The binder covered a stretch of β-sheet, together with the loops at its edges, on the large ribosomal subunit protein uL18 of Anaplasma phagocytophilum. This surface mixed aromatic and small aliphatic side chains with polar and charged ones. The binder was a helical miniprotein of 71 residues that faced it with its first two helices and the loop between them.

Target sequence: MSLFDLKRAERRRRRVRLKLRSLSSIRLSVFKSNRHFYAQLIDDEAGRTVAAASTLESEVLAVASRRVNAGAVKIVAKLLAERISGLDAAYRKFVFDRGSYRYMGVVAAFADELRSLGFEF

Starting binder sequence: SEEEELDAAIADALEAYEWMVKTFERYGGPGSMPTIRALQRALRRLLKRSRNPELAARFRELEARARRAAQ

Folding the sequences together gives this model.
Amino acid sequence: MSLFDLKRAERRRRRVRLKLRSLSSIRLSVFKSNRHFYAQLIDDEAGRTVAAASTLESEVLAVASRRVNAGAVKIVAKLLAERISGLDAAYRKFVFDRGSYRYMGVVAAFADELRSLGFEF
Amino acid sequence: SEEEELDAAIADALEAYEWMVKTFERYGGPGSMPTIRALQRALRRLLKRSRNPELAARFRELEARARRAAQ
């Protein structure tokens, strides 16, 4: 077995490990209230939240007295994307844990925007 | 009324704060801290205007839970 074969096999094993982690242990969790939207990217295997964003943050235009809307959640998606982009590339692929929320309204607007920014889920 | 709307906004933020605290209790992690800090700042600002002591007590309990989880 050549050195090239050993390095190639190691790269394949690392890639498979990261893919399985992405499919099973990394999840995008969201919470929607009447006025605000919150998102966390959680790495269950590492046991931590690796990134989070919400409409309450000063980096997102404040609309605290208004109901959550599509524009605000697109800004949250952009902020979350920025925070994930500084992390391991494995964190660009995950499972959407929307709980009991249907894929519509602001939840869909958030997810569609995050997907447009290069994230797979 | 303005008072009822304020208390509803506080209750909404407290639900989100509890959701974040539950995740933090299980996992910790620095990734949640900007959102937790933003929630705390917003809640402290709103609670200064509120006359409802139950909302303030719930906020203090969630802060205590977060502190215990950080140890």

Binding was never measured; every structure and outcome described here was computed. Each trial made one change to the template, the best binder up to that point, and was judged against it.

In trial 1, p.Ala38Phe was predicted to leave binding about the same. In helix 2, Ala38 had only grazed target Leu56, whereas the phenylalanine lay against target Glu57. A charged neighbour probably offered an aromatic ring little useful burial.

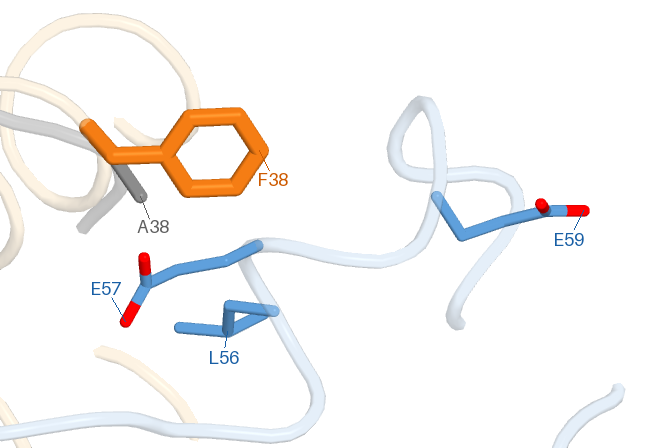
The p.Ala38Phe change near target Leu56, Glu57 and Glu59, with the old side chain in gray, the new one in orange and target residues in blue. The close-ups each come from a single predicted structure, whose polar contacts are dashed; a bond that most other predictions lack is treated as absent in the text.

Trial 2, p.Thr23Tyr, also had no appreciable effect on predicted binding. Thr23, in helix 1, had hydrogen-bonded to target Gln40 and rested against both it and target Ile42. Tyrosine kept the packing without the hydrogen bond, while binder Trp19 and Tyr27 lost their packing against target Ala39 and Asp44, respectively. The hydrogen bond thus appeared replaceable.

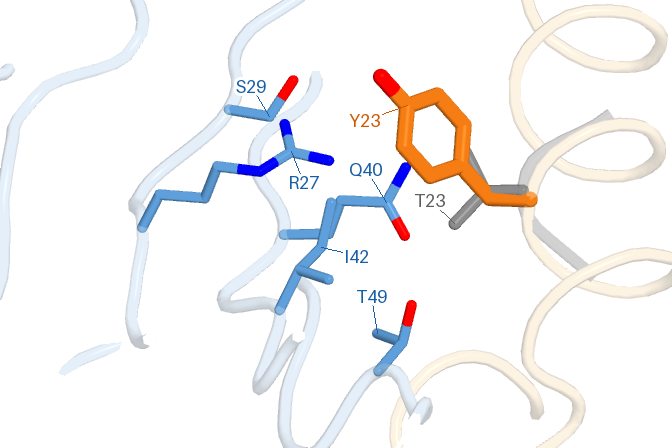
The p.Thr23Tyr change beside target Gln40, Ile42 and Thr49.

With p.Tyr27Phe, in trial 3, the binder was predicted to bind about as well as the template. The loop tyrosine had touched target Ile42, Asp44, Gly47 and Arg48 and hydrogen-bonded to Asp44. Phenylalanine, lacking the hydroxyl, retained only Gly47, and binder Thr23 parted from target Ile42. The contacts did not explain why these losses were tolerated.

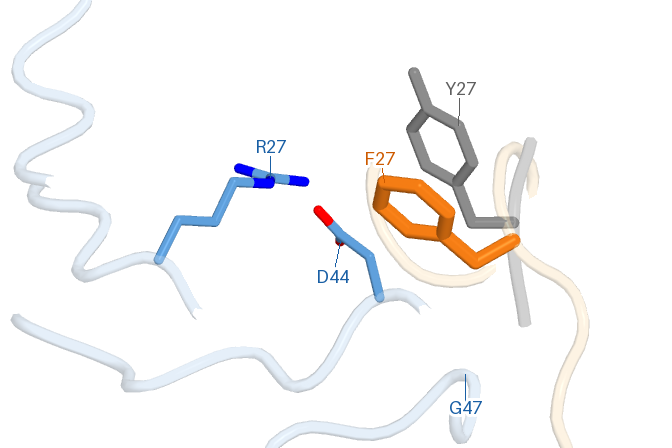
The p.Tyr27Phe change near target Arg27, Asp44 and Gly47, with the old binder superposed on the new pose.

In trial 4, p.Asp12Phe was predicted to impair binding. Asp12, in helix 1, had formed a salt bridge with Arg35 in a target loop. The variant could not be placed reliably on the target, so its contacts were unknown; a bulky nonpolar ring may have suited this polar loop poorly.

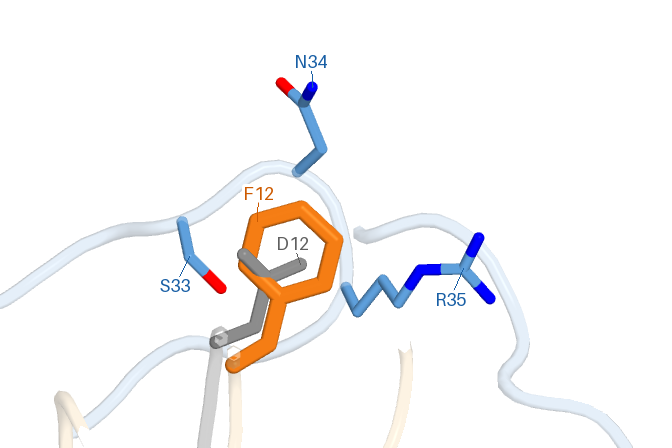
The p.Asp12Phe change beside target Ser33, Asn34 and Arg35.

Trial 5 introduced p.Glu5Asp, which left predicted binding essentially unchanged. Near the start of helix 1, the shorter acid exchanged a salt bridge with target Arg35 for one with target Arg66, and one ion pair plausibly compensated for the other.

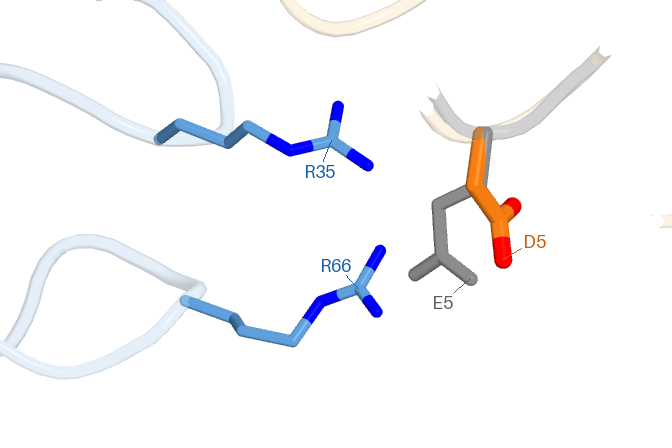
The p.Glu5Asp change with target Arg35 and Arg66.

The p.Asp12Met variant of trial 6 was predicted to bind worse. It removed the acid that had paired with target Arg35, and again no dependable model of the complex emerged. Methionine is flexible, which suggested that the difficulty extended beyond rigid rings to larger nonpolar side chains generally.

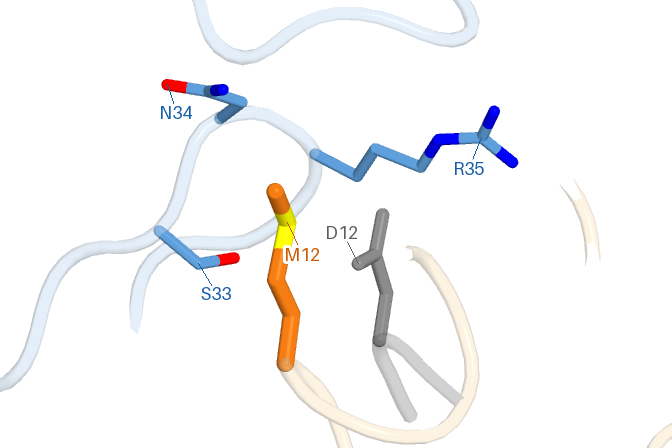
The p.Asp12Met change beside target Ser33, Asn34 and Arg35.

In trial 7, p.Thr35Val was predicted to improve binding greatly. Thr35, in helix 2, had made only glancing contact with target Tyr38, Ala52, Ala53, Ser54 and Glu57; valine settled against the first four, all in strands. Replacing a hydroxyl with a methyl preserved size and probably avoided burying a polar group on a largely nonpolar patch. Elsewhere, binder Pro34 gained contact with target Arg83, and binder Tyr27 no longer leaned on target Asp44. This variant became the template.

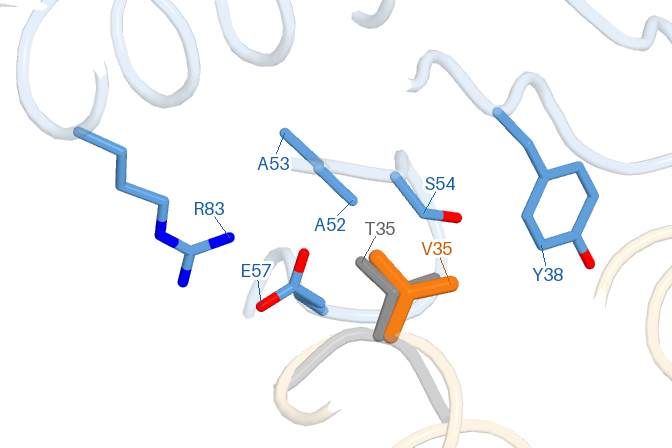
The p.Thr35Val change among target Tyr38, Ala52, Ala53 and Ser54.

The p.Gly28Pro variant of trial 8 was predicted to bind better. Gly28, in the binder's loop, had made a backbone hydrogen bond to target Thr49. Proline gave this up and merely brushed target Gly47 and Arg48, but binder Tyr27 regained its packing against target Asp44. Because proline restricts the backbone, it may have held the loop in a favourable shape. The change was carried forward alongside Val35.

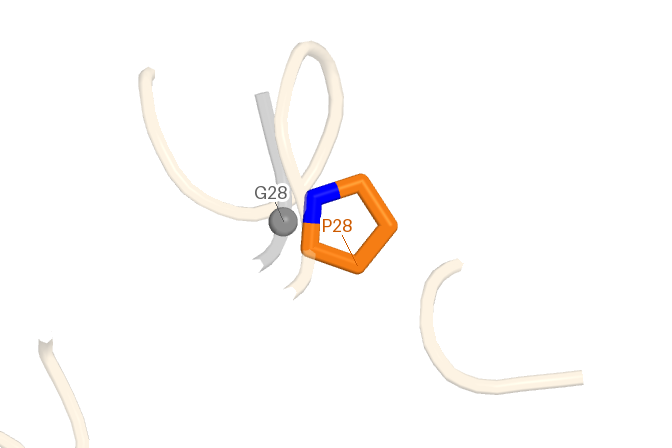
The p.Gly28Pro change, with no target residue near enough to be drawn.

In trial 9, p.Thr23Leu was predicted to impair binding. Leucine kept contact with target Ile42 but lost both the hydrogen bond and the packing with target Gln40, and binder Trp19 lost target Ala39. Tyrosine, on an earlier template, had also forfeited that hydrogen bond and the Ala39 contact without penalty, so leaving Gln40 altogether was the likelier cause.

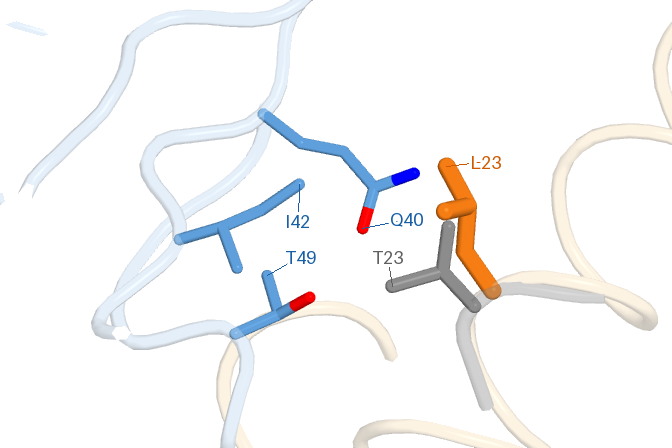
The p.Thr23Leu change beside target Gln40, Ile42 and Thr49.

Trial 10, p.Val35Ile, gave a variant predicted to bind far worse. Isoleucine met the same target residues as valine, namely Tyr38, Ala52, Ala53 and Ser54, so the contacts alone did not account for the result. One inference was that the site had no room for an extra carbon between helix and sheet.

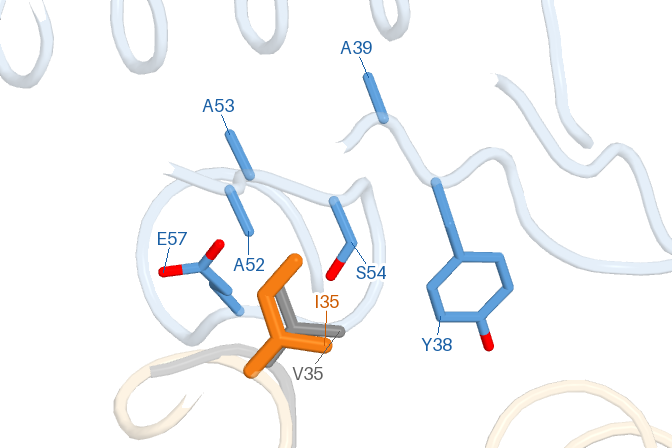
The p.Val35Ile change among target Tyr38, Ala52, Ala53 and Ser54.

In trial 11, p.Asn replaced the acid at position 12 (p.Asp12Asn), and predicted binding was little altered. In this template, Asp12 had hydrogen-bonded to target Ser33 and to the backbone of target Asn34 and Arg35, while lying against Arg35. Asparagine only skimmed Ser33, and the salt bridge from binder Glu5 to target Arg35 was lost as well. Taken with phenylalanine and methionine, this suggested that small size and polarity mattered more here than charge.

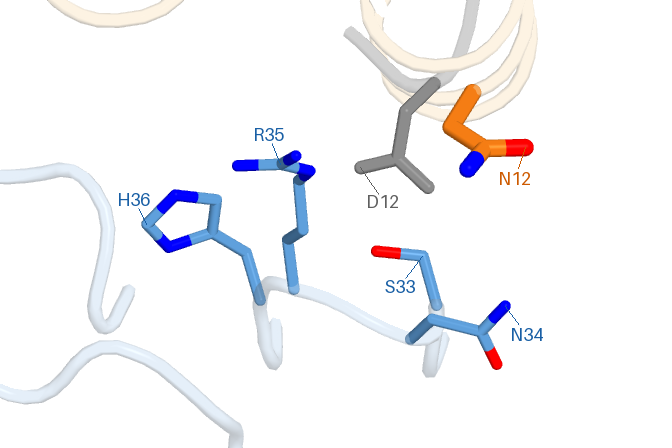
The p.Asp12Asn change beside target Ser33, Asn34, Arg35 and His36.

Trial 12 introduced p.Pro28Leu, which was predicted to impair binding. Both residues made only marginal contact, proline with target Gly47 and Arg48, and leucine with target Arg48 and Thr49. The result fitted the idea that proline acted through loop conformation, which leucine would constrain less.

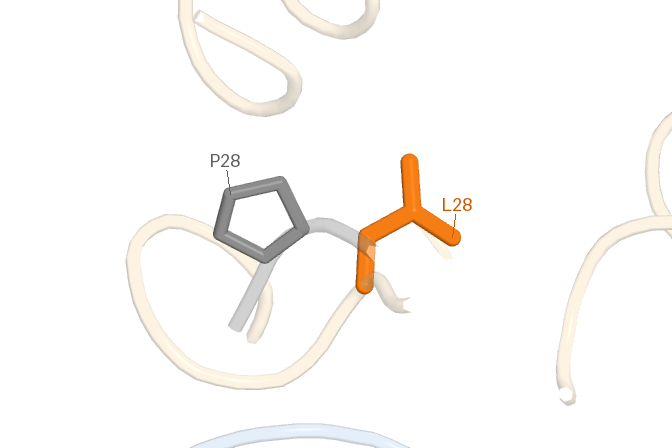
The p.Pro28Leu change, with no target residue within drawing distance.

In trial 13, p.Ala16Gly was predicted to improve binding. Ala16, in helix 1, had sat against target Phe31 and Tyr38, which glycine scarcely reached. Binder Trp19 also lost target Ala39, and binder Ala38 lost target Leu56. These losses did not explain the gain, and glycine usually destabilizes helices, although removing the methyl may have eased crowding against the two rings. The change joined Val35 and Pro28 in the template.

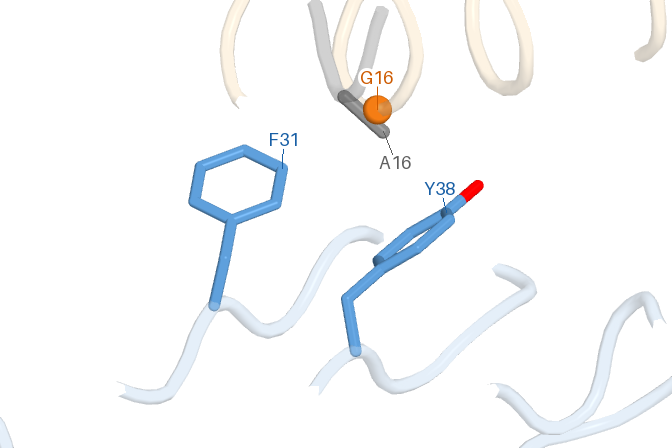
The p.Ala16Gly change facing target Phe31 and Tyr38.

The p.Ser32Gln variant of trial 14 was predicted to bind much like the template. In helix 2, glutamine kept serine's contact with target Thr49 and added a hydrogen bond to target Gln40. Binder Tyr27 gained a backbone hydrogen bond to target Thr49 and binder Val35 reached target Glu57, but binder Met20 lost target Gln40. The gains may have been offset by that loss and by the cost of ordering a longer side chain.

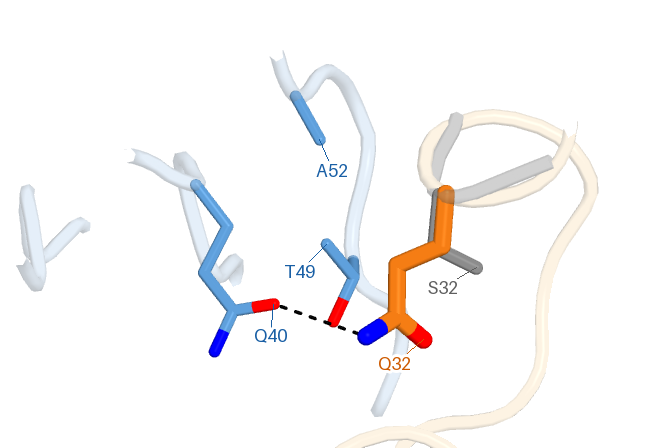
The p.Ser32Gln change near target Gln40, Thr49 and Ala52.

In trial 15, p.Pro34His was predicted to be neutral for binding. Both side chains lay against target Arg83 from helix 2. A new salt bridge between binder Glu5 and target Arg66, and a backbone hydrogen bond between binder Gly31 and target Thr49, brought no evident benefit.

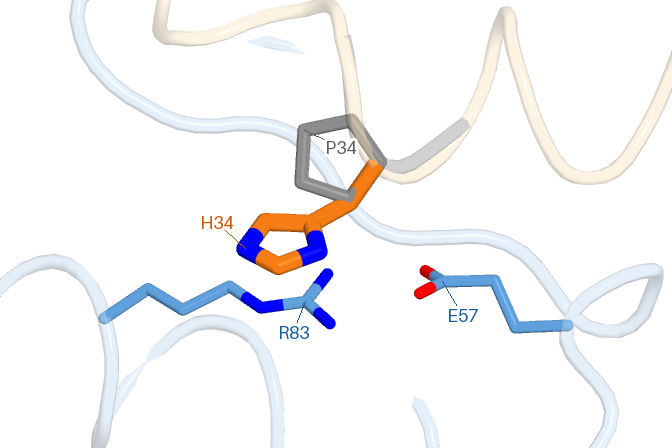
The p.Pro34His change near target Glu57 and Arg83.

Trial 16 applied p.Glu5Asp to the updated template, and predicted binding again stayed about level. As in trial 5, the salt bridge moved from target Arg35 to target Arg66, suggesting that either arginine could serve. The template kept Glu5.

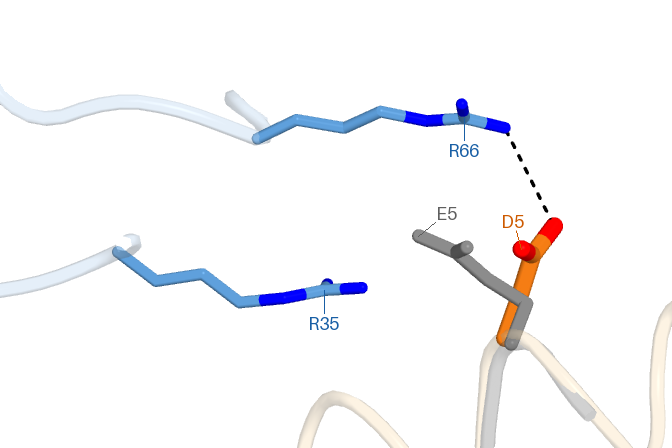
The p.Glu5Asp change shown with target Arg35 and Arg66.

The best variant of the series carried p.Ala16Gly/p.Gly28Pro/p.Thr35Val. It was predicted to bind far better than the starting design, and its interface was modelled with confidence.

Final binder sequence: SEEEELDAAIADALEGYEWMVKTFERYPGPGSMPVIRALQRALRRLLKRSRNPELAARFRELEARARRAAQ

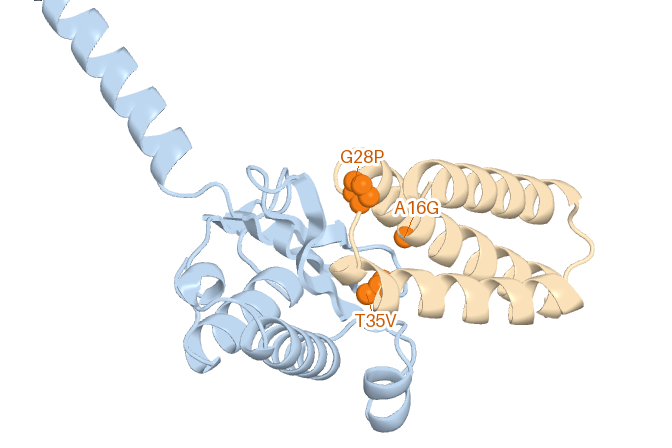
The whole final complex, with the target in pale blue, the binder in pale orange and the side chains that differ from the start as orange spheres.

Above all, the predictions favoured a compact nonpolar side chain at binder position 35, against target Tyr38 and Ala52 to Ser54. Valine far outranked both polar threonine and larger isoleucine. They also favoured proline at loop position 28, and glycine over alanine at position 16, opposite target Phe31 and Tyr38. Binder position 12 was best served by a small polar residue, aspartate or asparagine, and position 23 by one that stayed in contact with target Gln40, as threonine and tyrosine did.

Binder Trp19 spanned the sheet, Leu39 rested on target Tyr38 and Leu56, and binder Gly31 made a backbone hydrogen bond to target Ala52, although none of these positions was varied. Binder positions 5, 27, 32, 34 and 38 tolerated the alternatives tried, and additional contacts did not by themselves improve predicted binding. The predictions argued most consistently against adding nonpolar bulk at sensitive binder sites: phenylalanine or methionine at 12, leucine at 23 or 28, and especially isoleucine at 35.